# Tuning a helical minibinder against MobC

The target is MobC, a plasmid mobilization relaxosome protein from Eubacteriales. Its binding site is a long, mostly hydrophobic surface formed by helices and a connecting loop, with polar and charged side chains among the greasy ones. An 87-residue minibinder lays two helices along it.

Target sequence: MARPKKQLPPPKDHQLTIRLTKDLYDVLTADAAAAGLPRTEYIRQLITNRKPVIKQEVVFNDPEILRIFRNLGHYGANLNQIARYLNQGGTITNQIWKDIRECIAEIYNIRDAVKEMAGEYRGSH

Starting binder: PTEAEKKELRRQIKATFGIAYDIAQVILGYFANIIKYLTKYANSSSGENKLEYAENALEQIKLALDSKSDLQAAMIILADLQEKLAQ

The predicted pose of the binder on its target:
Amino acid sequence: MARPKKQLPPPKDHQLTIRLTKDLYDVLTADAAAAGLPRTEYIRQLITNRKPVIKQEVVFNDPEILRIFRNLGHYGANLNQIARYLNQGGTITNQIWKDIRECIAEIYNIRDAVKEMAGEYRGSH
Amino acid sequence: PTEAEKKELRRQIKATFGIAYDIAQVILGYFANIIKYLTKYANSSSGENKLEYAENALEQIKLALDSKSDLQAAMIILADLQEKLAQ
Repeated sequence: MARPKKQLPPPKDHQLTIRLTKDLYDVLTADAAAAGLPRTEYIRQLITNRKPVIKQEVVFNDPEILRIFRNLGHYGANLNQIARYLNQGGTITNQIWKDIRECIAEIYNIRDAVKEMAGEYRGSH
Repeated sequence: PTEAEKKELRRQIKATFGIAYDIAQVILGYFANIIKYLTKYANSSSGENKLEYAENALEQIKLALDSKSDLQAAMIILADLQEKLAQ
């Protein structure tokens, strides 16, 4: 049985579409991740609570994790923009190829960094 | 290419766009999961829990890397189809 749902709360049946600057989208992505929430749920909690509880301040004191979050937010936003462009029938340009290659390179860098993190705890008890 | 060939190329291009879009959305889901597990890693005080969360993040990274190969393949196919249509 999956977690779902939930019959108590009113249905989430109204949609709002908003546009965000790159910096604001990156901040939203990082803040939602720090709260352990999808972006949409983080926004809902901001509206409901006016001040969501952020229990995980430690994540921003680790420069490597902060770098990973900034890069995932940056390349995630780029990938989302590329996906929307492609869905509308856009032509693949050299800039799109470059953006995809940079995204892939960063995923490999993140993998290497997280392997190092795991290694610190796997063999050094 | 003939008009019939152009019509078929446009159909293939549209289908390939849909595939690339779907793969990109899957990769974005894996990115969200990487962020989730690294947040748990950073906020855990237990070495055993830190290892578990880092390993969970590594699994999401592996899935993203597997999916990125599919995205690259779809984009190569798309570029080839667009070139053929332009001839």

All structures and binding outcomes here are computed rather than measured. Each round edits the best design so far, called the parent, and is judged against it.

## Round 1: F31->Y and I34->R

F31->Y with I34->R is likely a setback. In the parent's first helix, F31 sits against target L72, G76, C103 and I107, and I34 also rests on target L72. The variant cannot be placed reliably, so its contacts are unknown. A hydroxyl and a charge are plausibly costly to bury in this nonpolar patch, though either edit could be responsible. The starting design remains the parent.

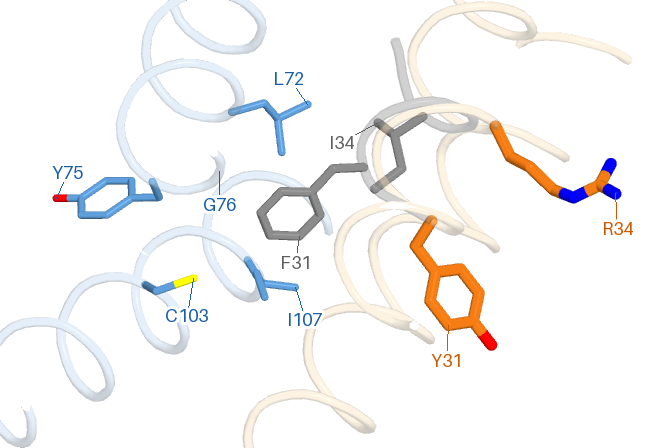
F31->Y and I34->R laid onto the parent's pose, with old side chains in gray, new ones in orange, and target L72, Y75, G76, C103 and I107 in blue. Throughout, dashed lines are the polar contacts of just the one model drawn; the text goes by what most predictions agree on, which may be fewer bonds.

## Round 2: L65->H and M75->N

L65->H with M75->N leaves the binder's predicted hold looser than the parent's. On the second helix, binder L65 meets target I107 and Y108, while binder M75 lies among target I92, W97 and I100. No dependable pose emerges for the variant. Both replacements are more polar and probably cover these hydrophobic surfaces less well. Neither is kept.

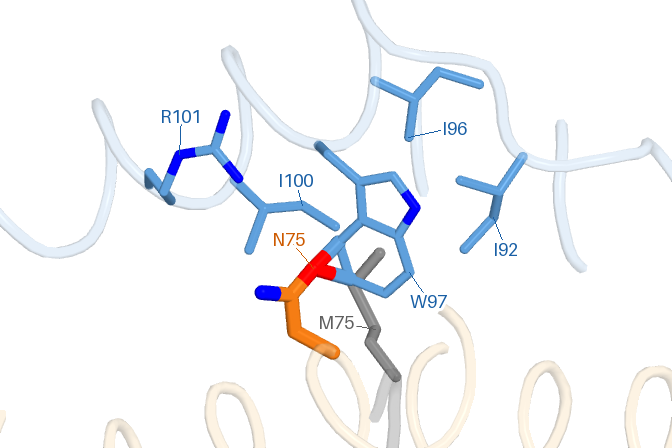
M75->N beside target I92, I96, W97, I100 and R101.

## Round 3: I76->Q

The I76->Q variant gains predicted affinity. Binder I76 leans on target W97, whereas the glutamine only grazes it, and binder A42 also loses its contact with target V59. These changes don't explain the gain. Perhaps a polar side chain suits a partly exposed position, but that is a guess. Q76 is carried forward.

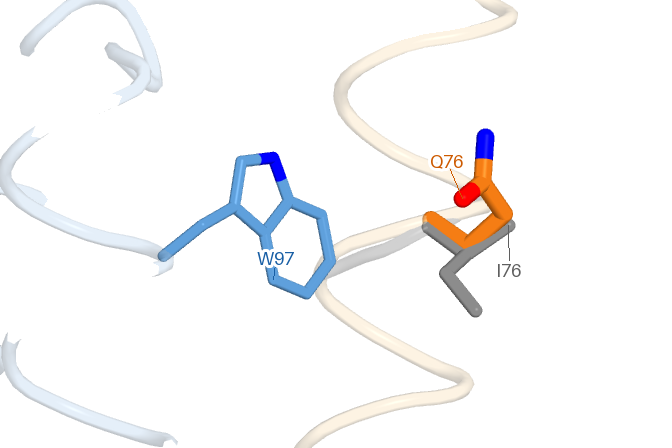
I76->Q near target W97, with the old binder laid onto the new pose.

## Round 4: Y21->L

Y21->L is predicted to be strongly unfavorable for binding. Binder Y21 lies against target A83 and N87, and with leucine there is no trustworthy model of the complex. Tyrosine offers a broad ring and a polar tip, which may suit this mixed surface better than a shorter aliphatic group. The parent keeps Y21.

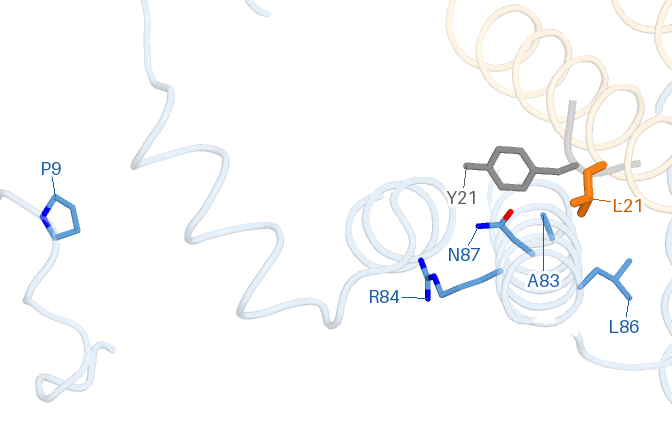
Y21->L with target P9, A83, R84, L86 and N87.

## Round 5: E48->K and K68->F

E48->K with K68->F is likely an improvement. Binder E48 only brushes target H125, and K48 finds no lasting partner. Binder K68 contacts target I104, while F68 keeps that contact and reaches target L79, I100 and C103 too. Filling this hydrophobic pocket with a ring is an appealing explanation, but neither edit is tested alone, so the credit stays with the pair. Both enter the parent.

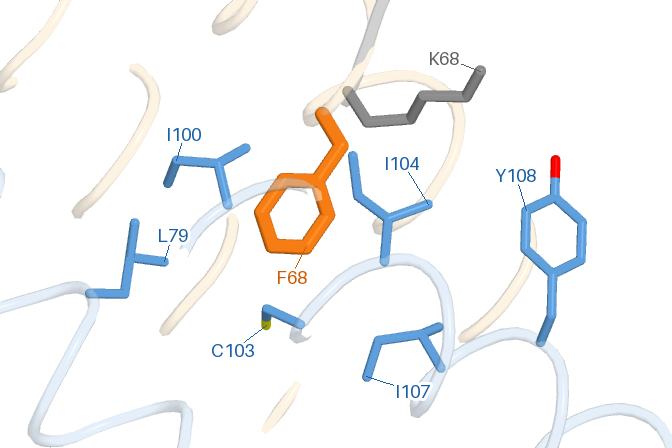
K68->F among target L79, I100, C103, I104, I107 and Y108.

## Round 6: K50->I and L65->F

K50->I with L65->F leaves the modelled grip far looser. In the parent, K50 rests on target Y121 and L65 on target I107 and Y108. The variant's placement is uncertain. Phenylalanine may be too bulky for the leucine's space, or the beta-branched isoleucine may disturb the start of the second helix. Both edits are dropped.

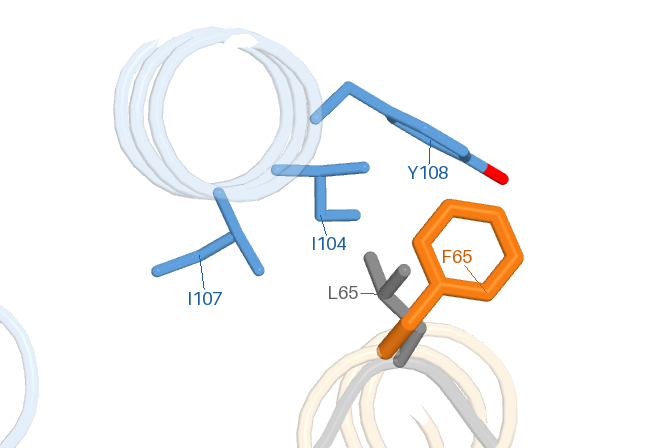
L65->F laid onto the parent's pose, near target I104, I107 and Y108.

## Round 7: Y41->V and F68->Y

The variant with Y41->V and F68->Y loses a great deal of predicted affinity and has no reliable pose. Binder Y41 spans target I65, M117 and Y121, a reach valine is unlikely to match. Tyrosine at binder position 68 could meanwhile push a hydroxyl into the nonpolar pocket around target L79 and I100. Either could hurt, and the parent stands.

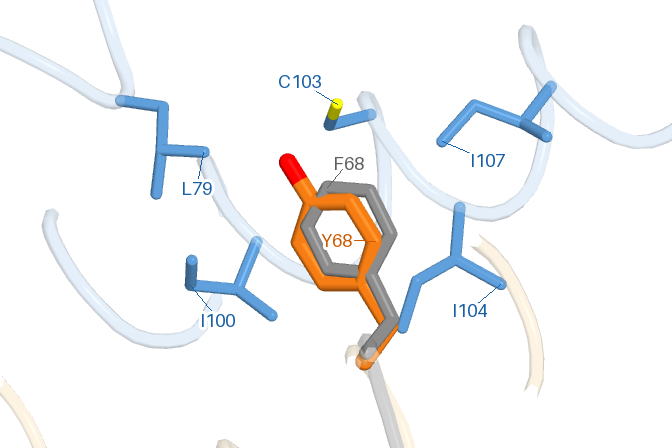
F68->Y with target L79, I100, C103, I104 and I107.

## Round 8: Y21->L and G47->E

Y21->L with G47->E is computed to be very unfavorable for binding. Binder Y21 now touches target R84 as well as A83 and N87, while binder G47 hardly reaches target Y121. The new contacts cannot be read with confidence. Since Y21->L alone was damaging in round 4, it may well account for this loss, and G47->E does not rescue it. Neither is retained.

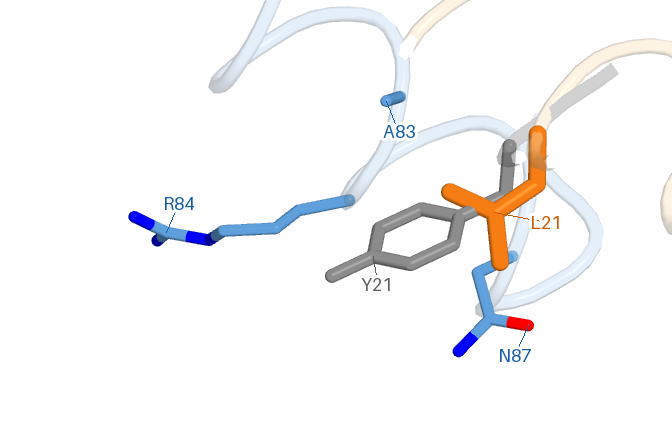
Y21->L beside target A83, R84 and N87.

## Round 9: I27->Y and I61->Y

I27->Y with I61->Y is likely a major setback. Binder I27 contacts target L79, and binder I61 fits against target I110, R111 and V114. No convincing arrangement is found with the tyrosines. One or both rings probably crowd a space suited to a compact hydrophobic side chain, and the isoleucines stay.

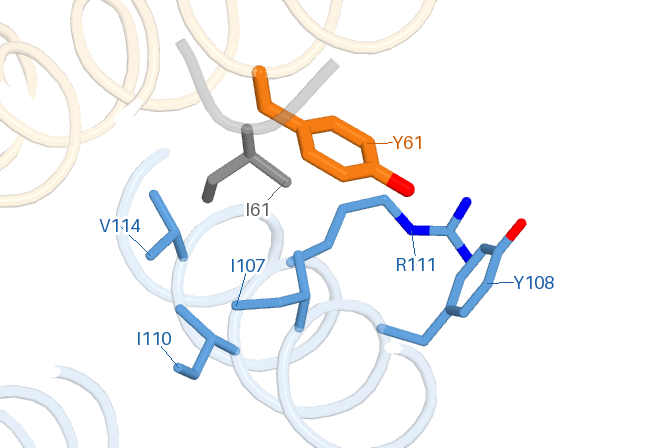
I61->Y laid onto the parent's pose, with target I107, Y108, I110, R111 and V114.

## Round 10: F31->I and L51->I

F31->I with L51->I leaves the predicted hold about as it was. Binder I31 keeps target L72 but gives up G76, C103 and I107. Binder I51 keeps target Y121 and R122 but loses A118. Elsewhere, binder F17 parts from target N87, and binder I61 from target V114. The thinner contacts don't explain the even result, although both positions do remain hydrophobic. The parent is unchanged.

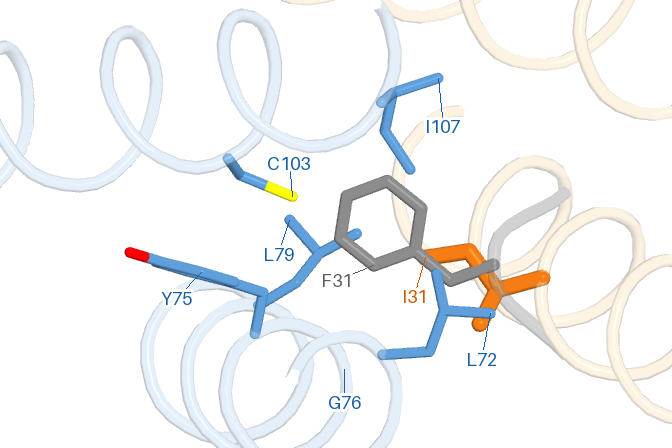
F31->I among target L72, Y75, G76, L79, C103 and I107.

## Round 11: F17->G

The F17->G variant gains substantially in predicted affinity. Binder F17 presses on target L86, N87 and G89, where a helix turns into the loop, while glycine only skims L86 and N87. New contacts appear on the binder's second helix: Q76 with target W97, L78 with target L86, and Q82 with target T91. A reasonable inference is that the ring acts as a wedge, and removing it lets the other helix settle against the target. G17 joins the parent.

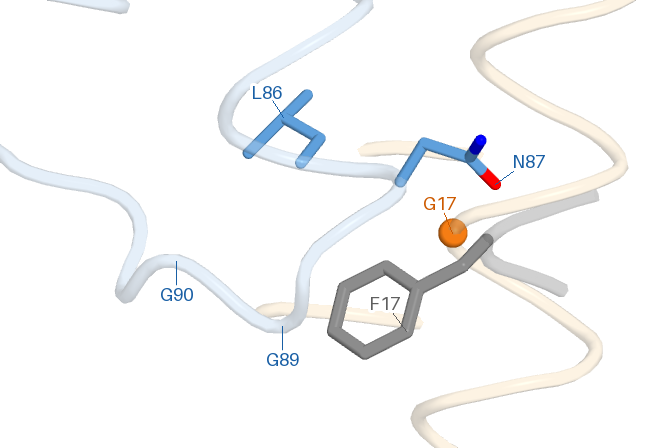
F17->G near target L86, N87, G89 and G90.

## Round 12: L51->A

L51->A is expected to be unfavorable for binding. Binder L51 covers target A118, Y121 and R122, but alanine reaches only Y121. Binder A54 picks up target M117 and binder E55 picks up target A118, apparently without making up the difference. The position seems to need more hydrophobic bulk, which isoleucine still supplied in round 10. L51 stays.

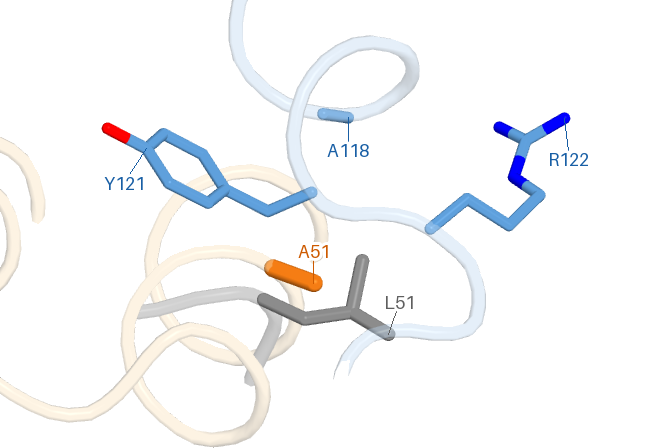
L51->A with target A118, Y121 and R122.

## Round 13: F31->W and I61->W

F31->W with I61->W is likely a large setback. Binder W31 adds target Y75 but loses C103. Binder W61 leaves target I110 and V114 for I107 and Y108, keeps R111, and hydrogen bonds to the I107 backbone. Target I107 also trades its contact with binder L65 for one with binder F68. The big rings seem to rearrange a core that already fits, at a cost the hydrogen bond doesn't repay. Both are discarded.

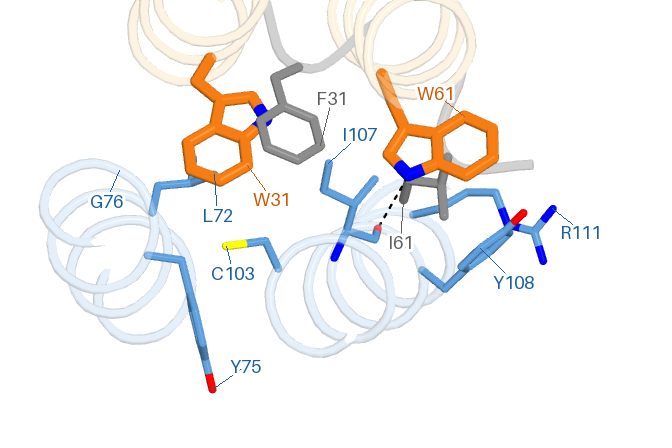
F31->W and I61->W with target L72, Y75, G76, C103, I107, Y108 and R111.

## Round 14: A79->W

A79->W leaves the modelled hold essentially unchanged. Binder A79 touches target I92, and tryptophan extends this to T93, N94 and W97. Binder M75 gains target I96, but binder L78 loses target I92, and binder Q82 loses its hydrogen bond to the backbone of target G90. The gains and losses may simply cancel. The parent keeps A79.

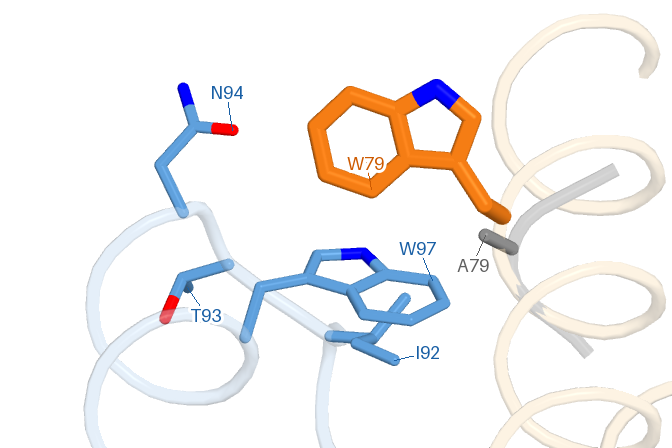
A79->W beside target I92, T93, N94 and W97.

## Round 15: A24->S and L51->F

The variant with A24->S and L51->F roughly keeps its predicted affinity. Binder S24 meets target L79 just as alanine does, and binder F51 covers target A118, Y121 and R122 just as leucine does. One side chain stays small and the other large and hydrophobic, which probably explains why little changes. Neither edit is adopted.

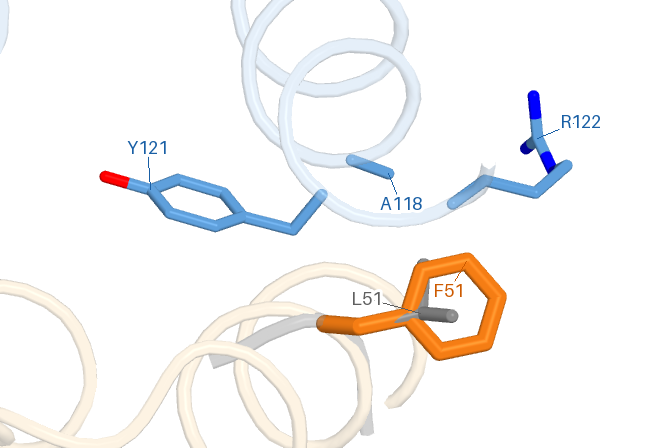
L51->F with target A118, Y121 and R122.

## Round 16: G17->Y

G17->Y is predicted to be highly unfavorable for binding. Where glycine makes only glancing contact, binder Y17 lies against target L86 and G89 and hydrogen bonds to the backbone of G89 and G90. However, binder Y21 loses target R84, binder Q25 loses its hydrogen bond to target N80, and binder Q76 loses target W97. This fits the wedge idea from round 11: a ring here can make attractive local contacts while spoiling the wider fit. G17 stays.

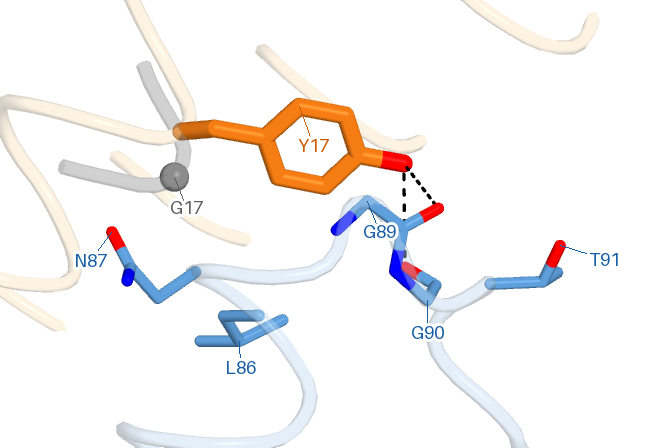
G17->Y near target L86, N87, G89, G90 and T91.

## Round 17: A42->Y

A42->Y is likely a wash. Binder A42 touches target V58, while tyrosine also reaches V59, D62 and I65 and hydrogen bonds to the V58 backbone. The extra contacts bring no clear benefit, perhaps because they lie at the rim, where water competes for them. A42 is retained.

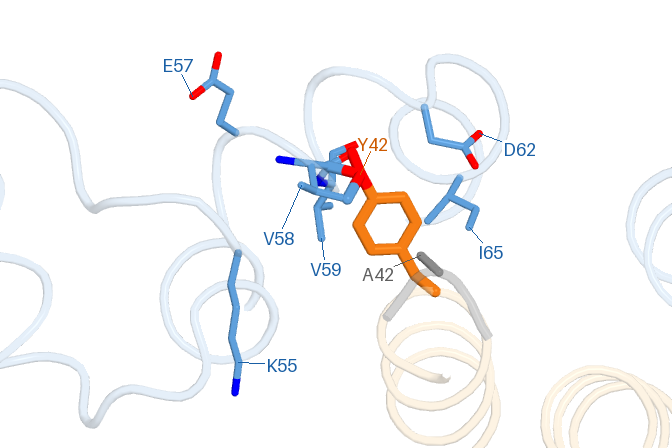
A42->Y with target K55, E57, V58, V59, D62 and I65.

## Round 18: L65->I

L65->I leaves the predicted grip about where it was. Both side chains contact target I107 and Y108, although binder F68 loses target I100 in the variant. Isoleucine preserves leucine's size and hydrophobicity, which seems to be enough here. The parent keeps L65.

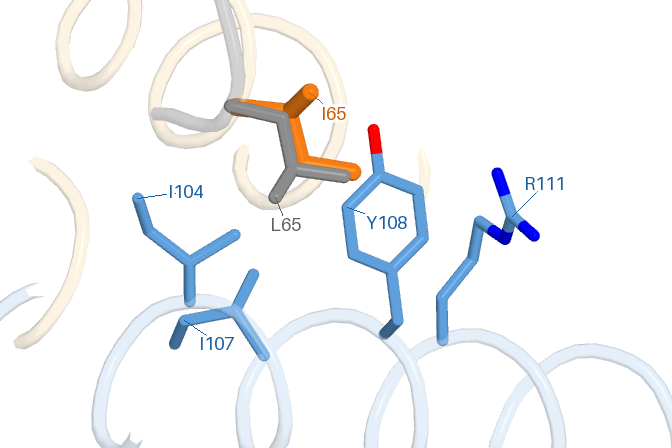
L65->I beside target I104, I107, Y108 and R111.

## The resulting design

The best design is the one from round 11, carrying F17->G, E48->K, K68->F and I76->Q. It is predicted to bind far better than the start, and its interface is modelled with confidence.

Final binder: PTEAEKKELRRQIKATGGIAYDIAQVILGYFANIIKYLTKYANSSSGKNKLEYAENALEQIKLALDSFSDLQAAMQILADLQEKLAQ

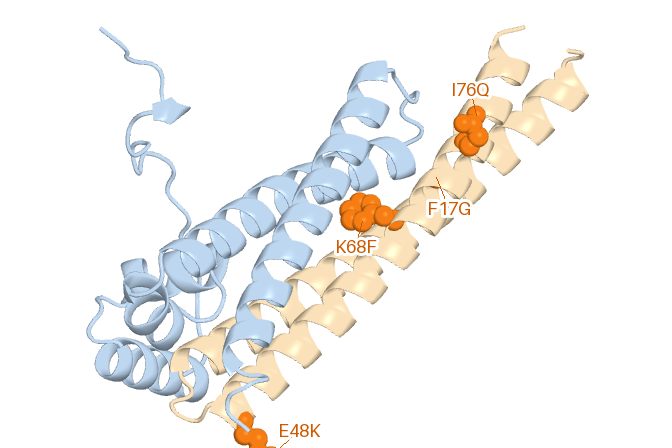
The whole final complex, with the target in pale blue, the binder in pale orange, and side chains that differ from the start as orange spheres.

## What MobC wants from a binder

The predictions favor a continuous, closely fitted hydrophobic face. On the binder's first helix, I27, L28, F31, I34, I35 and L38 cover the target around F69, L72, G76 and L79. On the second, L58, I61, L65, F68 and M75 follow the target from V114 back to I92, with F68 in the pocket by target I100 and C103.

At one end, tyrosine is strongly favored over leucine at binder position 21, against target A83, R84 and N87. At the other, binder position 51 does best with a sizeable hydrophobic side chain, and binder Y41 covers target I65, M117 and Y121. Polar residues complete the modelled interface: binder Q25 hydrogen bonds to target N80, binder Q82 to the backbone of target G90 and I92, and binder E55 forms a salt bridge with target R122. Glutamine is also preferred to isoleucine at binder position 76.

The clearest thing to avoid is an aromatic ring at binder position 17, where glycine is predicted to do far better. Paired edits also argue, less directly, against large rings at binder positions 61 and 65 and against polar or charged groups in the hydrophobic core. Extra bulk at binder positions 42 and 79 is tolerated but brings no predicted gain, so judge a side chain by how it lets the whole binder sit as well as by what it touches.